A protein surface that mixes hydrocarbon side chains, charged groups and loops poses a problem of balance: a binder has to cover the nonpolar parts while compensating any polar group that it takes away from water. Such a site occurs on the DUF7128 domain-containing protein of Thermosphaera aggregans, the target of the three-helix, 86-residue minibinder examined here. All structures and changes in binding were predicted by computer, and none was measured at the bench.

Target sequence, possibly one domain of the protein: MVYIIEVDGFKYYACSICGLIYESEETASKCEEFCKNNPGKCNIEIAKESIGYIEQAEGGSFTLKFKVLSRGERIRPVYKICKHRFNIYTAC

Starting binder: SSRRLAIELMELMGMMLAIHEPMAREGRASAQSVRGQKRDTLDFTRRRLHRLSPRDRRRVERAMRETDRDFRELIATAERRERAAQ

Predicted complex (target, then binder):
């Protein structure tokens, strides 16, 4: 079951296994299915659609990290920790 | 365009590293799995180099070398964890 993430009225969807965040539930579901069948690996064709990832801290809380769009000569993506309040849950 | 593709490839390589760093450190991905992800990521990028201008290709190839190095460190981390668990 993918996670549903609500931030300031926007909905995002995350693979519950690898934590990648997507704008589409369908894409997140495909990611989760791949991760279930391929432990420890990501399908690059799916993962390239992601906009960030979640991390679970040792206390069980989640941190959301969203990719900052790059228009320059950056070699690596920059992620910003979401400072906004958010809810994360699964669909029934 | 060449520039947009180059940026996308470099961002993808960085994203794969960012995801796998905690997996390797926390034991959620085996050394074999991380090694496979490195291969897949670099192969995906290598197949698209011909679509880049010479300048953009040089930038992406440098990023590939850095990605290879960083993945090797993650693989070593996973291997140490697996040996310690024996």

In the starting model, the binder's first helix laid L12, M15, A18 and I19 against target residues I44, A47, K48, L20 and Y53. Its H20, S33 and Q37 hydrogen-bonded to the backbone of a target loop, beside a salt bridge from binder D40 to target K41. A script chose the mutations, and each mutant was built on and compared with the best design so far, called the template.

For the L12V/M15Y/A29N mutant, predicted affinity fell sharply. Binder L12 had rested against target I44 and K48, and M15 against target L20 and A47, while A29, in a binder loop, only grazed target G40. The mutant could not be placed reliably on the target. Shortening one nonpolar side chain and stiffening its neighbor into a ring may have spoiled the fit, but the three mutations were not separated.

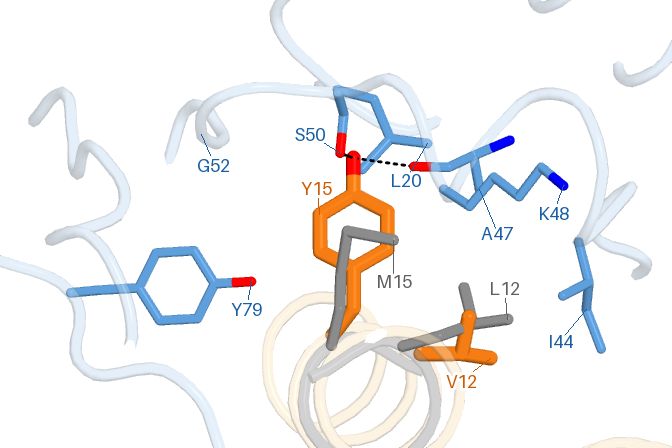
Binder mutations L12V and M15Y near target L20, I44, A47 and K48, with old side chains gray, new ones orange and target residues blue. Dashes in these pictures mark polar contacts in a single prediction; only those that persist from model to model count as bonds in the text.

E11H/S33Y appeared strongly detrimental to binding in the model, and again no dependable complex emerged. In the first helix, binder E11 had only skimmed target K67, S70 and P77. In the second, binder S33 had lain against target G40 and hydrogen-bonded to the backbone of P39. A tyrosine might not fit where a serine approached the loop so closely, although the histidine could also have been responsible.

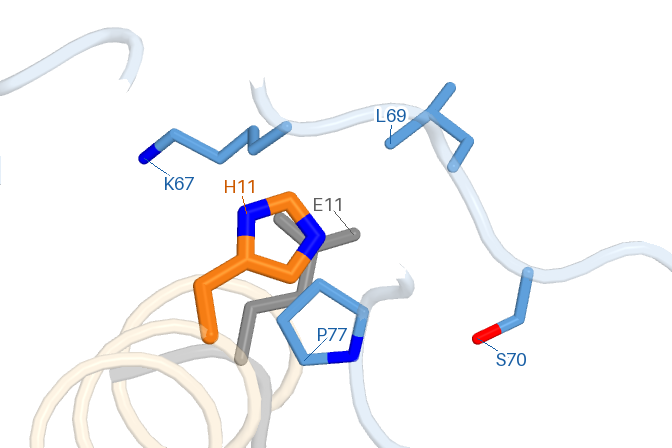
Binder mutation E11H near target K67, L69, S70 and P77.

When the binder was changed by P22R, the predicted result was enhanced binding. The proline, in the first helix, had made no lasting contact, whereas the arginine hydrogen-bonded to the backbone of target C18. Binder E11, L12 and M15 gained contacts with target K67, A47 and G52, respectively, though S33 lost its bond to target P39. Arginine is a long hydrogen-bond donor and proline disrupts helices, so both the new bond and a more regular helix may have helped. This mutant became the template.

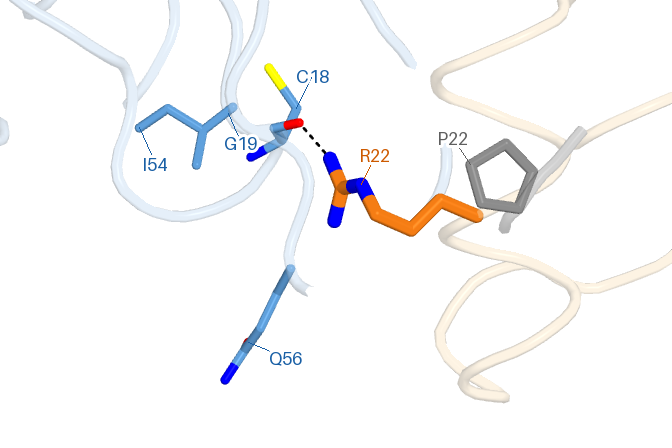
Binder mutation P22R near target C18, G19, I54 and Q56.

The L12F mutant was predicted to bind less well. Phenylalanine met the same target residues as leucine had, I44, A47 and K48, while binder D40 gained a contact with target I44 and binder T41 lost one. These changes did not clearly explain the decline; perhaps the rigid ring fitted this patch less snugly. Leucine was retained.

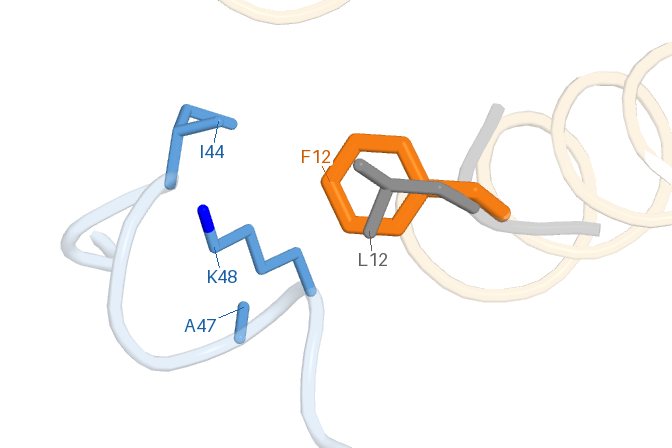
Binder mutation L12F near target I44, A47 and K48.

With E11K/R48Q, computed affinity dropped steeply. Binder K11 still touched target K67, exchanged P77 for L69 and formed a backbone hydrogen bond with Y79. In the second helix, Q48 lost touch with the target, ending an apparently unfavorable approach of binder R48 to target K48. The likelier culprit was therefore the positive charge now placed beside target K67, though neither mutation was tested alone.

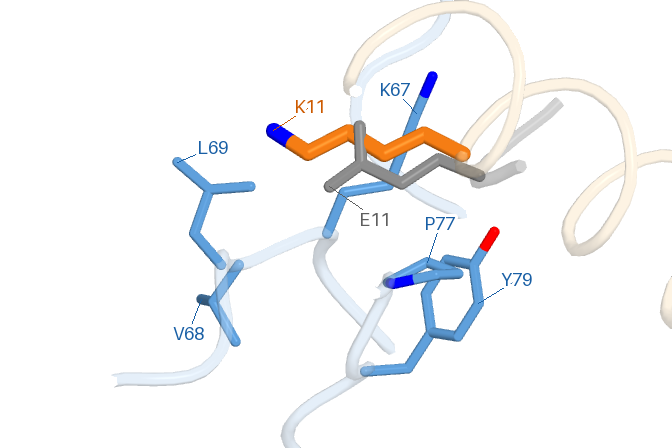
Binder mutation E11K near target K67, L69, P77 and Y79.

L12E/R22L/R62D appeared very harmful to predicted binding. Binder E12 kept target K48 but gave up the nonpolar I44 and A47. Binder L22 reached target Y53 and E55, but its side chain could not hydrogen-bond to C18, and D62, in the third helix, lost the arginine's contact with target I75. A new salt bridge from binder R25 to target E55 evidently did not make up for these losses.

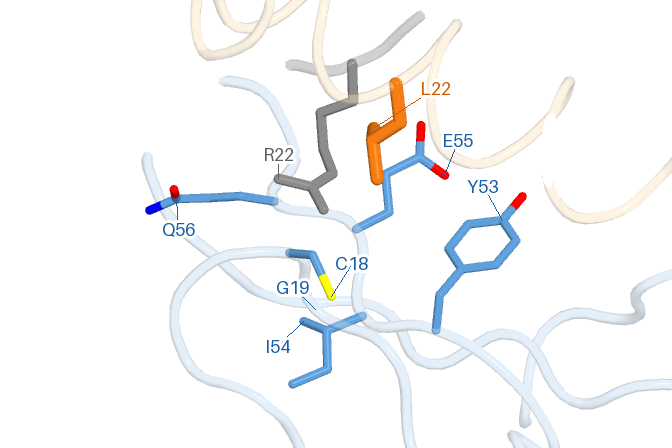
Binder mutation R22L near target C18, Y53, E55 and Q56.

The binder was next changed by R39E/D40H/E66F, and severe impairment followed in the model. Replacing binder R39 removed a positive charge near target K41, but the glutamate found no partner. Binder H40 touched target I44 in place of the salt bridge to K41, and F66, in the third helix, abandoned a salt bridge to target R76. The binder also shifted on the target, so the cost may have extended beyond the lost ion pairs.

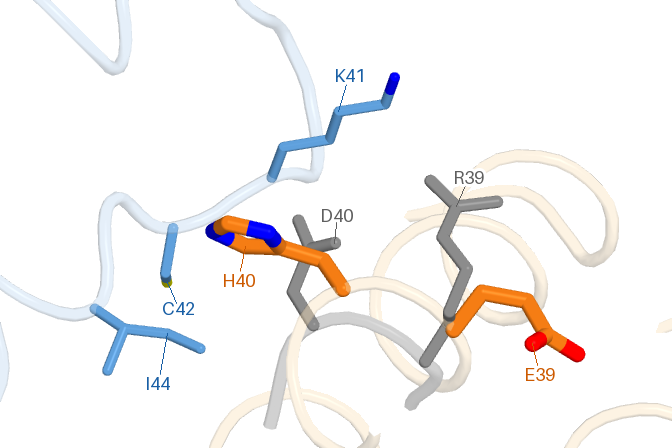
Binder mutations R39E and D40H near target K41, C42 and I44.

The I19K/D40G/R62A mutant probably bound far worse, according to the calculation. Binder I19 had nestled among target C18, L20 and Y53; lysine exchanged Y53 for C42 and brought a charge into largely nonpolar surroundings. Binder G40 could not pair with target K41, and A62 no longer reached target I75. Any of these, or the flexibility of glycine within a helix, could have contributed.

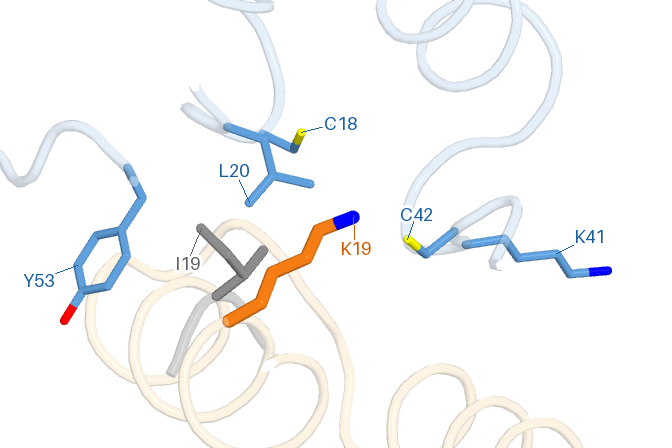
Binder mutation I19K near target C18, L20, C42 and Y53.

For G14A, predicted affinity stayed level. Glycine and alanine at this first-helix position both merely brushed target P77 and Y79. The added methyl group seemed to be tolerated without making a useful contact, and the template was unchanged.

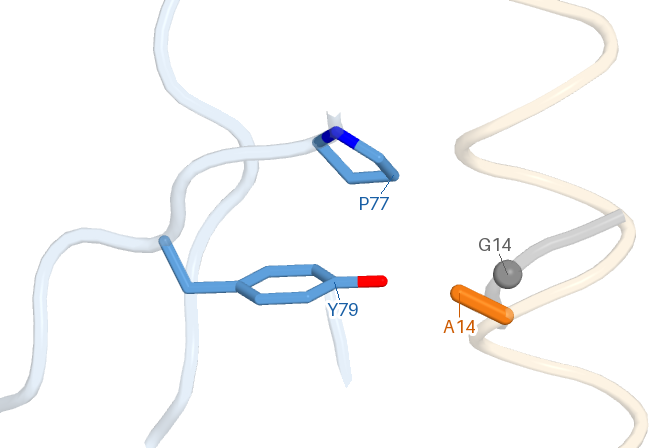
Binder mutation G14A near target P77 and Y79.

A18K appeared inconsequential for binding in the model. Like alanine, the lysine leaned against target Y53, suggesting room for a longer side chain at this position. Near the binder's amino terminus, R3 and I7 picked up target I75 and R4 picked up L69, without net benefit. Alanine was kept.

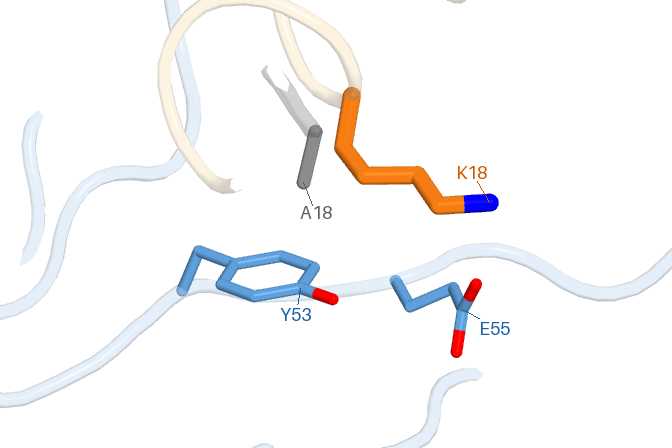
Binder mutation A18K near target Y53 and E55.

Changing the binder by G14S/R59E led to an improvement in predicted binding. Binder S14 settled against target P77 and hydrogen-bonded to Y79, a bond that alanine's side chain could not offer. In the third helix, R59 had only grazed target E73, whereas E59 lay against I75. Binder R3 and I7 also met target I75, and M10 met P77. The small hydroxyl was a plausible source of the gain, though the pair was only tested together. Both mutations entered the template.

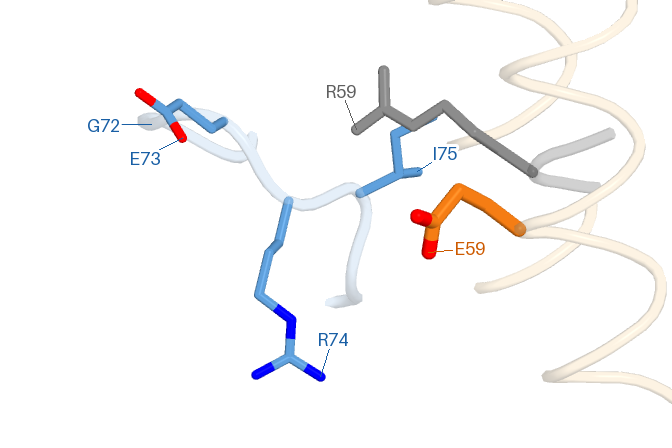
Binder mutation R59E near target E73, R74 and I75.

The S14T/H20L/Q37D mutant was expected to bind much more weakly. Binder T14 touched target Y79 but lost both the hydrogen bond and the P77 contact, perhaps because its branched side chain could not turn as serine's did. Binder L20 lacked the histidine's hydrogen bond to the backbone of target G40 and its contact with C42. Binder D37 preserved the bond to the target C42 backbone, making the other two mutations the more obvious suspects.

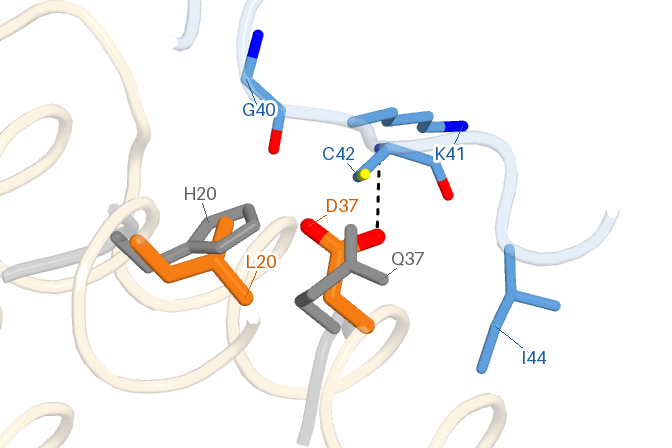
Binder mutations H20L and Q37D near target G40, K41, C42 and I44.

For E11D/G36E/F44N, computed affinity rose. Binder D11 remained against target K67 but left P77, and its salt bridge moved from K67 to R71. In the second helix, where glycine had made no regular contact, E36 formed a salt bridge with target K41. Binder N44 kept the phenylalanine's contact with target I44 and added a hydrogen bond to K48. Each new side chain thus partnered a basic target residue, although their individual contributions were unknown. All three were carried forward.

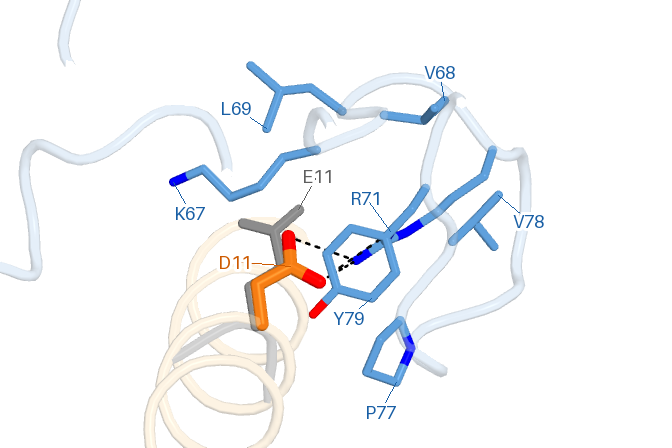
Binder mutation E11D near target K67, R71, P77 and Y79.

R55K/E59R appeared to make little difference to predicted binding. In the third helix, K55 lost only a marginal contact with target E73, and R59 touched target I75 as glutamate had. Binder R25 also lost a hydrogen bond to the backbone of target Q56. Tolerance of the reversed charge at position 59 suggested that the earlier gain owed more to G14S than to R59E. The template stood.

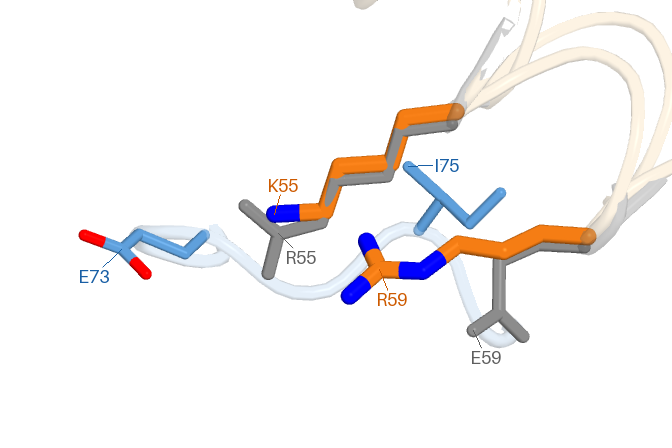
Binder mutations R55K and E59R near target E73 and I75.

The binder was changed by R22H/D40N/E59Q, and the calculation indicated a large impairment, with no trustworthy bound arrangement. In the template, binder R22 bonded to the backbone of target C18 and touched Q56, D40 paired with target K41, and E59 touched target I75. Histidine may have been too short to replace the arginine, and asparagine lacked the charge for a salt bridge, but the causes could not be separated.

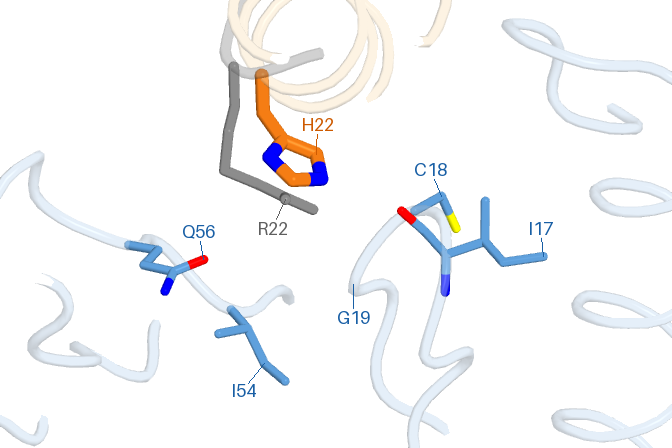
Binder mutation R22H, laid onto the template's pose, near target I17, C18 and Q56.

The S14I/D40F/E59N mutant bound far worse, as modelled. Binder I14 touched target P77 and Y79 but had no hydroxyl for hydrogen bonding. Binder F40 traded the salt bridge with target K41 for a glancing contact with I44, and N59 scarcely reached target I75. The bridge from binder D11 to target R71 also disappeared. Added nonpolar bulk seemed a poor substitute for paired polar groups here.

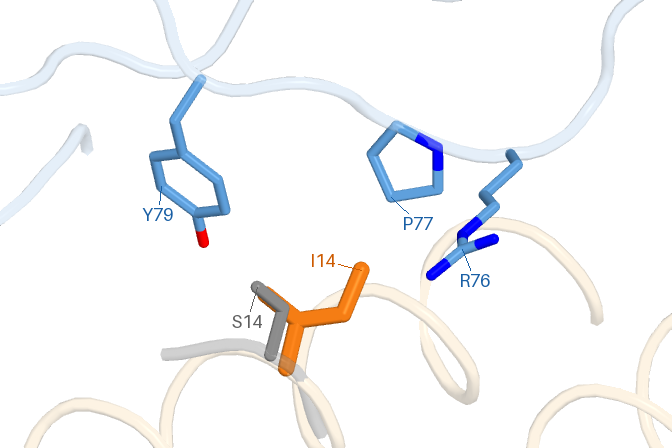
Binder mutation S14I near target R76, P77 and Y79.

The best design was therefore E11D/G14S/P22R/G36E/F44N/R59E. It was predicted to bind far better than the starting binder, and its interface was modelled with confidence.

Final binder: SSRRLAIELMDLMSMMLAIHERMAREGRASAQSVREQKRDTLDNTRRRLHRLSPRDRREVERAMRETDRDFRELIATAERRERAAQ

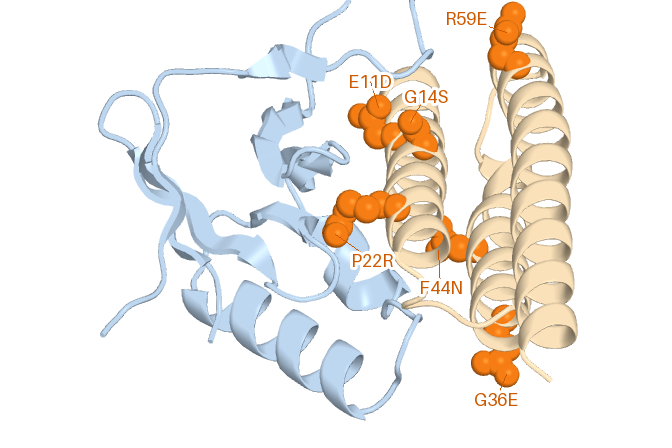
The whole final complex, with the target pale blue, the binder pale orange and side chains that differ from the start as orange spheres.

For this target, the predictions favored a nonpolar face on the binder's first helix, with L12, M15, M16 and I19 covering target L20, I44, A47 and Y53, and I7 and M10 extending toward I75. Around it they favored well-placed hydrogen bonds: a small hydroxyl at binder position 14 for target Y79, a long donor at 22 for the C18 backbone, and H20, S33 and Q37 for the backbone of target G40 and C42. The target's basic residues were best served by acids at binder positions 11, 36 and 40, facing R71 and K41, and by an amide at 44, facing K48. Binder positions 18 and 59 were more permissive.

The predictions argued against proline at binder position 22 and phenylalanine at 12. Less certainly, because these changes came in combination, they discouraged charges at 12 or 19, a positive charge at 11, branched side chains at 14, and replacement of H20 or R22. Every mutant that gave up binder D40 was predicted to bind far worse, making its salt bridge to target K41 a feature to preserve.